An arginine on a surface helix marks the middle of this site: long, positively charged, and flat enough along its side chain for other groups to lie against. The target is a bacterial DUF4336 domain-containing protein, and the binder is a nanobody. Every structure here, and every gain, loss or tie, is a computational estimate, not a measurement.

Target sequence: MAQLTPFGPGLWLLAAPLKMLGLQLGTRMTVIRLDDGSVVLHSPVVIDDTLAKEIEAIGPVRHIIAPNTFHHLYVGSARDHWPEARVYGPEALKKKRPDLRLDTYLNENADLPFASELQPVTIDGTLFHETVLVHKATKTLVSSDLLENFPDCDHLLTRIYLKVNGVYGKPGWSRILRLAYRDHKAARASMNRLLALDFDRVILAHGVPVERDAHDVIEASYKFLDS
Starting binder, the first parent sequence: QVQLVESGGGLVQVGGSLRLSCVVSGSIPSRNVMGWYRQAPGKRREMVADINDNGNPNYAGSVKGRFTISRDNAKKTSYLQMNNVKPEDTGVYYCRLWSGGSYWGQGTQVTVSS

A model of the two together, with the target as the first chain:
């Protein structure tokens, strides 16, 4: 049984379990095939030999991305399978993961070999240090910690947390995570740049991807930066 | 092919007013951000204000309440109205167009004198 789920031309997803402080929030890897046939792994999950073979059937892995200072846990495991792949992550990750060699610092100004296909935007003014990527061919925003969407949740504690934070039953950005937005003016400037890009779908780490009207959903979710 | 031309810079007295303009030539996507940045000698370029294609502005804290950004989409022009200027407002002012990449103007000097 294939583990990867297709998500339009050149995109595949794999959700995996993840607990954070007793909350069952999950996580997600995005697999991206570039026009040259090489593969990008965004926010890797645990990769066993079966999954590695499934990924290799898509193409050679050349790029491994830690998109922020929180979604880096399995980048080392991914690198063990593909030691020649380049590893990308925010400079701020260097202090948190000194064991992880970053080959290229990830930001919107970096000289990235995939930038013509994956438009980077760095969300400034936050503790996440996230750079998101717009996959131009499918109008899909590839993110980790920019939006949450839990239409349902079986775990009682997690459901209560999601309801209190306003991200249960509808997509949004949780009220508690807004506290990580330390400079609203810088973050608003970054969101304005992101919202000037063309996308209508969003991939996220925690919850279910938003497959339509994602531009409007992101715009609405970030109105809190204006007060 | 996309070019940005600033105008309106010059000498202004403390507490005075100055209006900067930036005209964009060439074809640009309808979704974009127009902005103004400034650079004082020996300092990094900093954001002053930006405005999206819907006309929603965003200001640096140092200029909020004193400066107003606006745009005219038909003329492909952004404006920065600088009121109650201070000596720290002195610098080279650059306009920026962002539409998946950045285009920058050549800059216009603003000098605030006492």
């Amino acid at each position: 049984m294939a583990q990867l789920t297709p998500f339009g031309p050149g995109l595949w997803l794999l959700a995996a379990p993840l607990k954070m402080l007793g909350l069952q929030l999950g996580t997600r890897m995005t697999v991206i095939r570039l026009d040259d046939g090489s593969v990008v792994l965004h926010s890797p999950v645990v990769i066993d030999d079966t999954l590695a073979k499934e990924i290799e059937a898509i193409g050679p892995v050349r790029h491994i991305i830690a998109p922020n200072t929180f979604h880096h846990l399995y980048v080392g495991s991914a690198r063990d399978h593909w030691p020649e792949a380049r590893v990308y992550g925010p400079e701020a990750l260097k202090k948190k993961r000194p064991d992880l060699r970053l080959d290229t610092y990830l930001n919107e100004n970096a000289d990235l070999p995939f930038a013509s296909e994956l438009q980077p935007v760095t969300i400034d003014g936050t503790l996440f240090h996230e750079t998101v990527l717009v996959h131009k061919a499918t109008k899909t925003l590839v993110s980790s910690d920019l939006l949450e969407n839990f239409p349902d949740c079986d775990h009682l504690l997690t459901r209560i947390y999601l309801k209190v934070n306003g991200v249960y039953g509808k997509p949004g950005w949780s009220r508690i995570l807004r506290l990580a937005y330390r400079d609203h003016k810088a973050a608003r400037a970054s969101m304005n740049r992101l919202l000037a890009l063309d996308f209508d779908r969003v991939i996220l780490a925690h919850g279910v991807p938003v497959e339509r009207d994602a531009h409007d959903v992101i715009e609405a979710s970030y109105k809190f930066l204006d007060s | 092919q996309v070019q940005l031309v600033e105008s309106g810079g010059g000498l202004v007295q403390v507490g005075g007013s100055l209006r900067l303009s930036c005209v964009v030539s060439g074809s640009i996507p309808s979704r974009n951000v127009m902005g103004w940045y400034r650079q004082a000698p020996g300092k990094r370029r900093e954001m002053v204000a930006d405005i999206n294609d819907n006309g929603n502005p965003n200001y640096a804290g140092s200029v909020k309440g004193r400066f107003t950004i606006s745009r005219d989409n038909a003329k492909k022009t952004s404006y920065l109205q600088m009121n109650n200027v201070k000596p720290e407002d002195t610098g080279v002012y650059y306009c920026r167009l962002w539409s998946g990449g950045s285009y920058w103007g050549q800059g216009t000097q603003v000098t605030v004198s006492s």

Residues are counted sequentially along each chain, not by an antibody scheme. The arginine is the target's R193. In the starting model, binder W98 (CDR3) packs against it, while binder R96 (CDR3) brings a like charge close. Binder R31 and V33 (CDR1) and D50 and N58 (CDR2) reach neighboring parts of the target. Each mutant below is compared with the parent sequence of the moment.

Does the mutant R31->T, N52->L, W98->Y, G100->Y weaken the interaction between the binder and the target?

Prediction: Yes, it weakens it by a large margin, and the parent sequence stays. In the parent, binder R31 packs on the target's A196 and H215 and hydrogen-bonds to the backbone of its L197; W98 packs on target R193; the backbone of G100 bonds to target Q119; N52 only grazes target N192. The model finds no dependable placement for the mutant. Threonine is shorter than arginine and uncharged, which may contribute, but four swaps arrive together and none can be singled out.

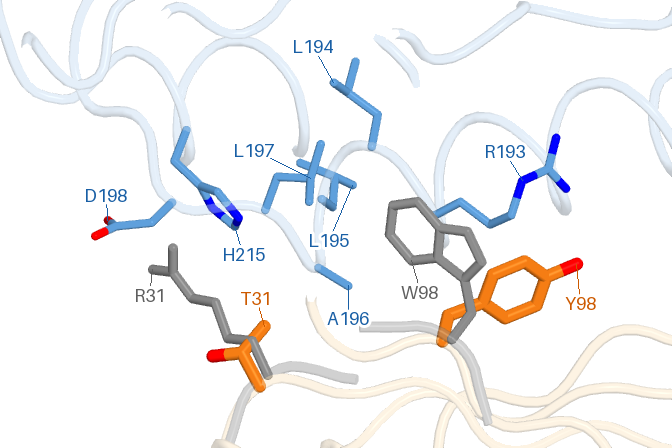
Binder swaps R31->T and W98->Y, old side chains gray and new ones orange, laid onto the earlier pose beside target residues in blue, including R193, A196, L197 and H215. The close-ups each come from a single predicted structure, whose polar contacts are dashed; the discussion ignores those that don't recur across predictions.

I would appreciate it if you could let me know whether the combined R31->S, D50->N, N54->Y, G100->R substitution tends to improve or spoil binding to the target.

Prediction: It tends to spoil it, badly, so the parent sequence is kept. Binder R31 has the contacts just described, D50 hydrogen-bonds to target N192, and G100 again offers its backbone to target Q119; N54 has no steady contact to lose. The mutant's pose cannot be trusted, so its new contacts are unknown. Serine lacks arginine's reach and charge, a plausible part of the loss, though the swaps are not separated.

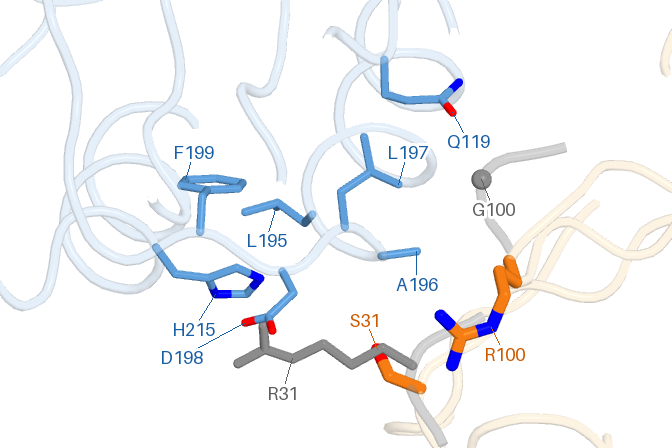
Binder swaps R31->S and G100->R, laid onto the earlier pose, near target residues Q119, A196, L197 and H215.

If W98->E went into the binder, would the complex with the target be more or less stable?

Prediction: Less stable, by a large margin; the parent sequence stands. This swap is alone, so the loss belongs to it. Tryptophan's broad ring packs on target R193. Glutamate carries the opposite charge to that arginine, which might look attractive, yet the model settles on no reliable pose. The likely reason is that the aromatic surface is gone.

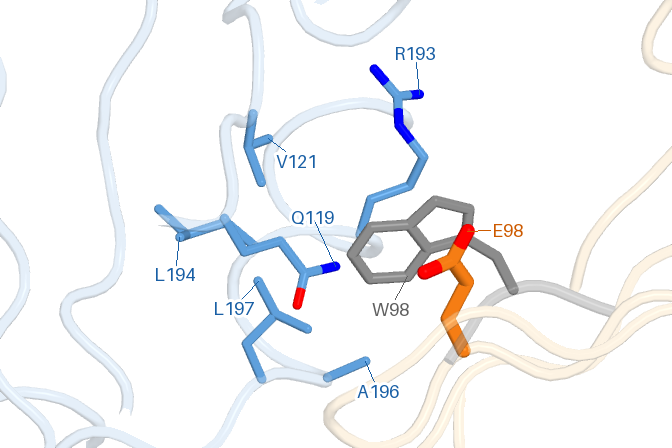
Binder swap W98->E in CDR3, near target residues R193, A196, L197 and Q119.

Does the S30->K, M34->I, W98->Y variant bind the target less well than the parent sequence?

Prediction: No, it binds far better, and it becomes the new parent sequence. Binder Y98 packs on the target's R193, L197 and E108, and hydrogen-bonds to E108. Positions 30 and 34, both in CDR1, have no steady contact before or after. The binder also shifts: R31 gains target L195 but loses H215, V33 gains R193, Y37 gains N109, while D50 and N58 give up hydrogen bonds to N192 and the K185 backbone. Tyrosine keeps an aromatic ring and adds a polar hydroxyl, which probably suits this mixed patch, but the credit is shared among three swaps.

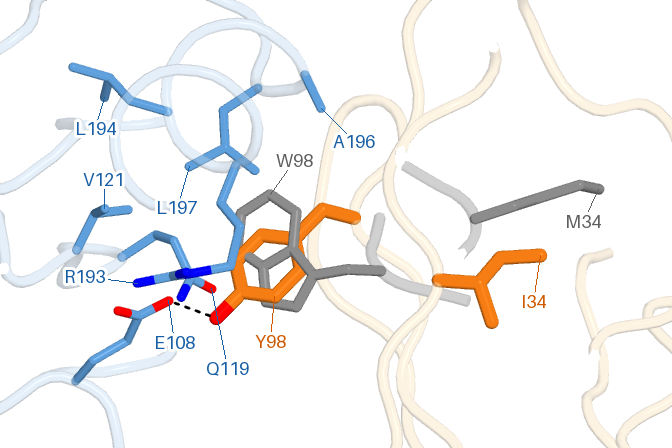
Binder swaps W98->Y and M34->I, near target residues E108, R193, A196 and L197.

Does D53->N hurt the binder's binding?

Prediction: No, binding is essentially unchanged, and the parent sequence is retained. Binder residue 53, in CDR2, has no steady target contact as aspartate or as asparagine. Removing a charge that meets nothing would be expected to matter little.

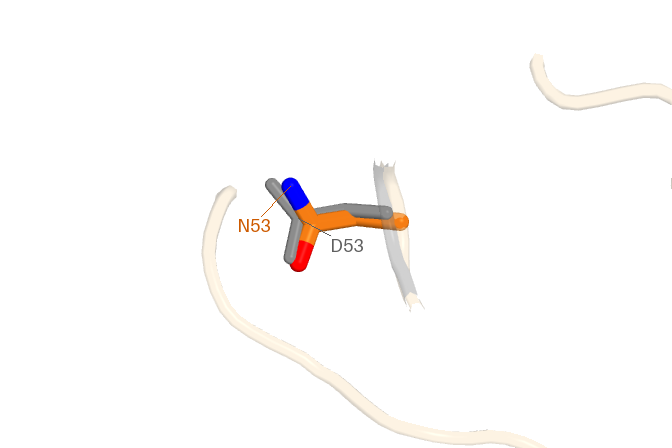
Binder swap D53->N in CDR2, with no target residue close enough to be drawn.

Does R31->I weaken the interaction between the binder and the target?

Prediction: Yes, it weakens it greatly, and the parent sequence remains. In the current model, binder R31 packs on target L195 and A196 and forms a salt bridge with target E219. Isoleucine could suit the greasy neighbors, but it has no charge to offer the glutamate, which is the probable problem. The mutant has no dependable pose.

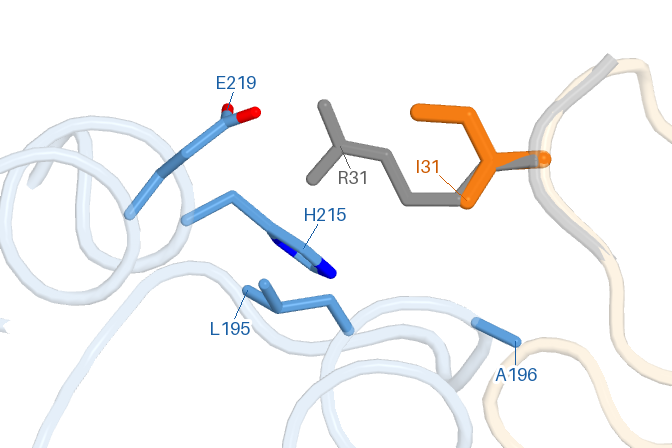
Binder swap R31->I in CDR1, laid onto the earlier pose, near target residues L195, A196, H215 and E219.

I would appreciate it if you could let me know whether the R31->Y substitution tends to improve or spoil binding to the target.

Prediction: It tends to spoil it, again by a large margin; the parent sequence is unchanged. Here the contacts are visible. Binder Y31 packs on the target's L195, H215 and E219 and hydrogen-bonds to E219, but contact with A196 and the salt bridge are lost. Tyrosine fills space and still reaches the glutamate, so the missing positive charge is the likeliest explanation.

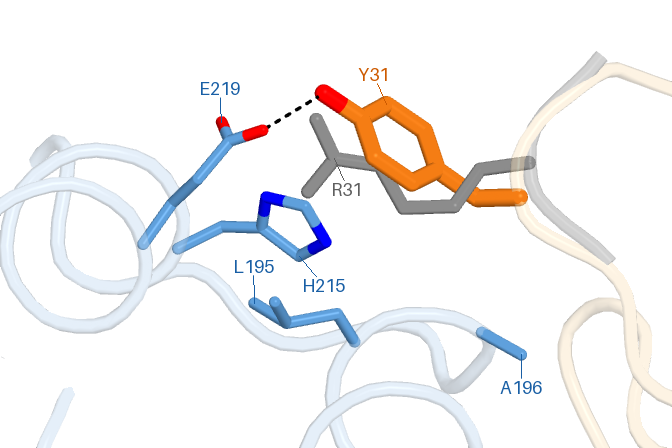
Binder swap R31->Y in CDR1, near target residues L195, A196, H215 and E219.

If K30->S, R31->N, I34->L, D53->N went into the binder together, would the complex with the target be more or less stable?

Prediction: Much less stable, so the parent sequence carries on. Binder N31 hydrogen-bonds to the backbone of target L195 and packs on A196, but cannot form the salt bridge with E219. Positions 30, 34 and 53 touch nothing steadily either way. The pose moves too: D50 trades its salt bridge with target R193 for a hydrogen bond to N192 and packing on A189, N58 regains the K185 backbone, and V33 and Y37 lose R193 and N109. Loss of the charge at 31 fits the result, though this mutant does not isolate it.

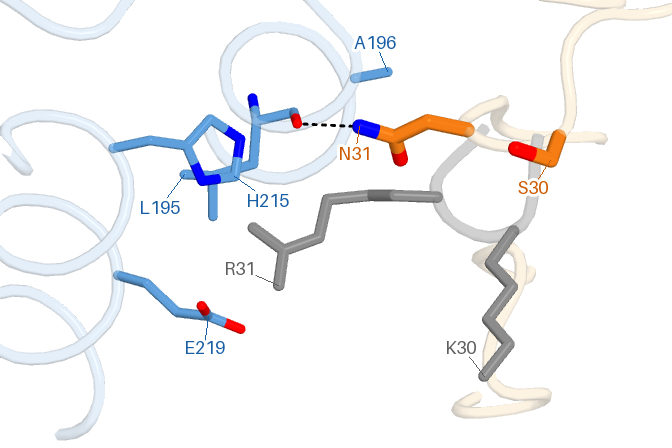
Binder swaps R31->N and K30->S in CDR1, near target residues L195, A196, H215 and E219.

Does the V33->N variant bind the target less well than the parent sequence?

Prediction: Yes, far less well, and the parent sequence holds. Binder V33, in CDR1, packs on target N192 and R193. Asparagine is polar where valine is greasy, so it probably packs less favorably there. No reliable pose emerges to show what it does instead.

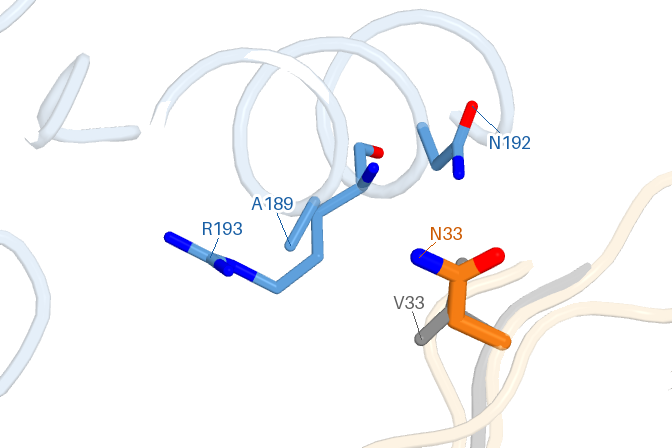
Binder swap V33->N in CDR1, laid onto the earlier pose, near target residues A189, N192 and R193.

Does N58->Y hurt the binder's binding?

Prediction: No, it helps, plainly, and the mutant becomes the parent sequence. Binder N58, in CDR2, packs only on target A189; Y58 packs on K185, A186 and A189, along one helix. The larger aromatic side chain likely covers more of that surface. The cost is small: N52 no longer packs on target N192.

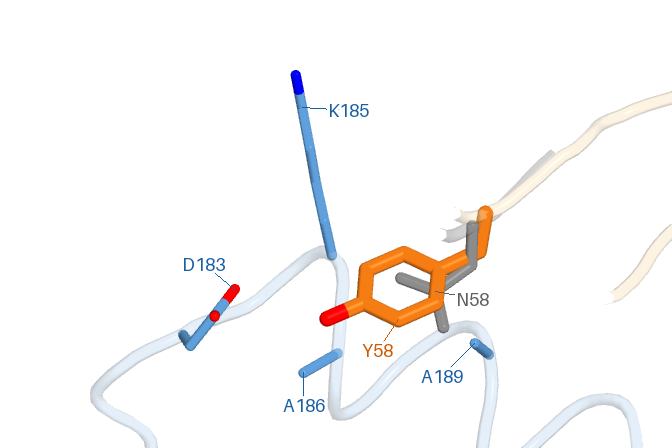
Binder swap N58->Y in CDR2, near target residues D183, K185, A186 and A189.

Does the mutant R96->S, Y98->R, G100->T, S102->Y weaken the interaction between the binder and the target?

Prediction: Yes, severely; the parent sequence is kept. All four swaps fall in CDR3. Binder R96 hydrogen-bonds to target N109 and to the backbone of E108, Y98 holds E108, R193 and L197, and the backbone of G100 bonds to the backbones of A196 and D198; S102 has only slight contact. The mutant cannot be placed with confidence. Arginine at 98 would bring positive charge toward target R193, one possible cause among several.

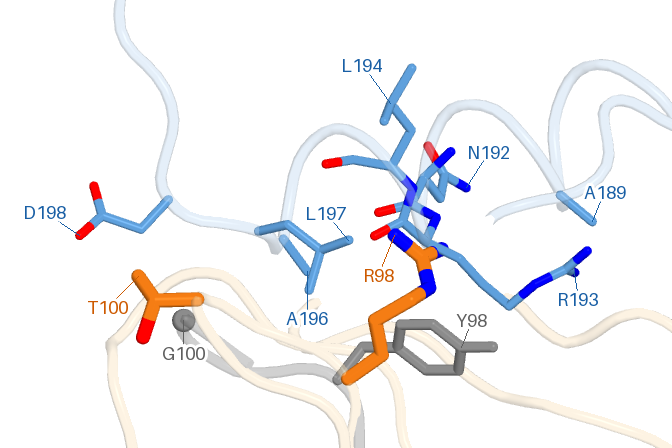
Binder swaps Y98->R and G100->T in CDR3, laid onto the earlier pose, near target residues R193, A196, L197 and D198.

I would appreciate it if you could let me know whether the combined P29->S, I34->L, N52->S, G101->W substitution tends to improve or spoil binding to the target.

Prediction: It tends to improve it, plainly, and this mutant is the new parent sequence. Binder G101 barely meets target L197, whereas W101 packs on S116, E117, L118, Q119 and K136. Nearby, R96 gains a salt bridge with target E108 and S102 packs on Q119, while Y98 stops packing on E108. Positions 29, 34 and 52 make little or no contact. The large new aromatic surface is the likeliest source of the gain, but no mutant tests it alone.

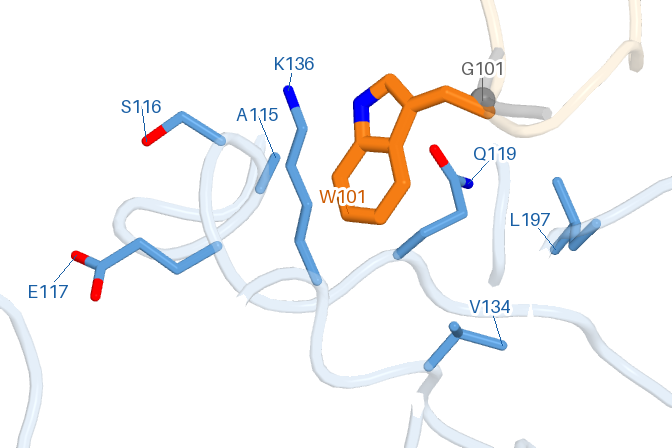
Binder swap G101->W in CDR3, near target residues S116, E117, Q119 and K136.

If G100->A went into the binder, would the complex with the target be more or less stable?

Prediction: About equally stable, so the parent sequence stays. Binder residue 100 keeps its backbone hydrogen bonds to target A196 and D198, which do not depend on the side chain, and one extra methyl is evidently tolerated. The model also drops R31's packing on target H215 and R96's salt bridge with E108, with no clear effect on the outcome.

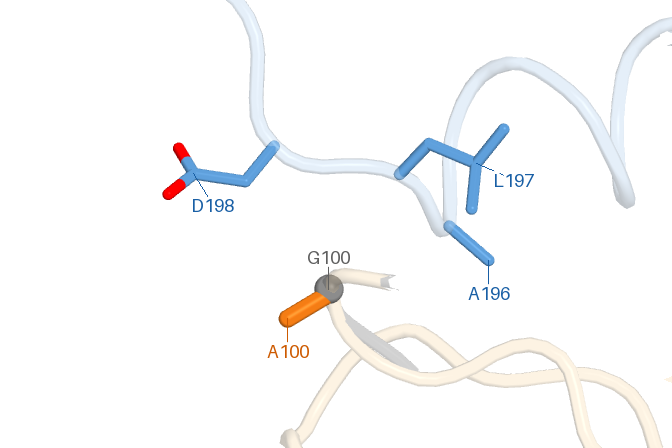
Binder swap G100->A in CDR3, near target residues A196, L197 and D198.

Does the D50->M, R96->E, Y98->R variant bind the target less well than the parent sequence?

Prediction: Yes, far less well, and the parent sequence is untouched. Binder M50 packs on target A189 and R193 but loses D50's salt bridge with R193. E96 loses all of R96's steady contacts with E108 and N109. R98 gains a salt bridge with E108, yet places like charge near R193. Mismatched charge is a reasonable explanation, though the three swaps cannot be ranked.

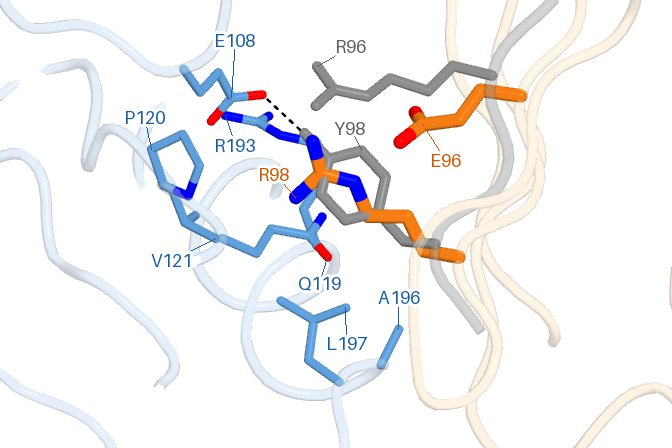
Binder swaps Y98->R and R96->E in CDR3, near target residues E108, R193, A196 and L197.

The best design overall is the P29->S, I34->L, N52->S, G101->W mutant, predicted to bind far better than the starting binder.

Final binder: QVQLVESGGGLVQVGGSLRLSCVVSGSISKRNVLGWYRQAPGKRREMVADISDNGNPYYAGSVKGRFTISRDNAKKTSYLQMNNVKPEDTGVYYCRLYSGWSYWGQGTQVTVSS

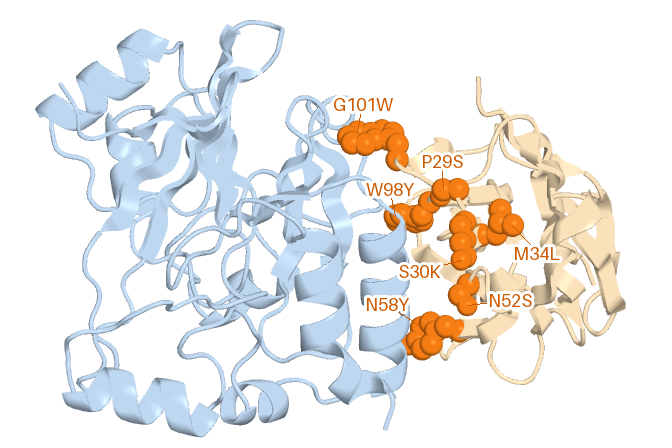
The whole final complex, target pale blue and binder pale orange, with side chains that differ from the start as orange spheres.

What does this target want from a binder? The predictions favor arginine at binder position 31, facing target E219 beside L195 and A196: every replacement tried there loses, two of them as lone swaps. They favor small, greasy valine at 33, against target N192 and R193. At 98 they favor an aromatic residue: glutamate alone fails, arginine fails in company, and tyrosine does well in one combination but not in another. At 58, tyrosine is the clearest single gain, spreading over target K185, A186 and A189.

Other lessons are less certain. Tryptophan at 101 probably helps by covering target S116 to Q119 and K136. Negative D50 facing target R193, and positive R96 facing E108, look worth keeping, though their replacements are tested only in groups. Position 100 accepts alanine; larger residues there appear only in losing combinations. Position 53 tolerates loss of its charge. Above all, the predictions advise against giving up the positive charge at 31 or the aromatic ring at 98.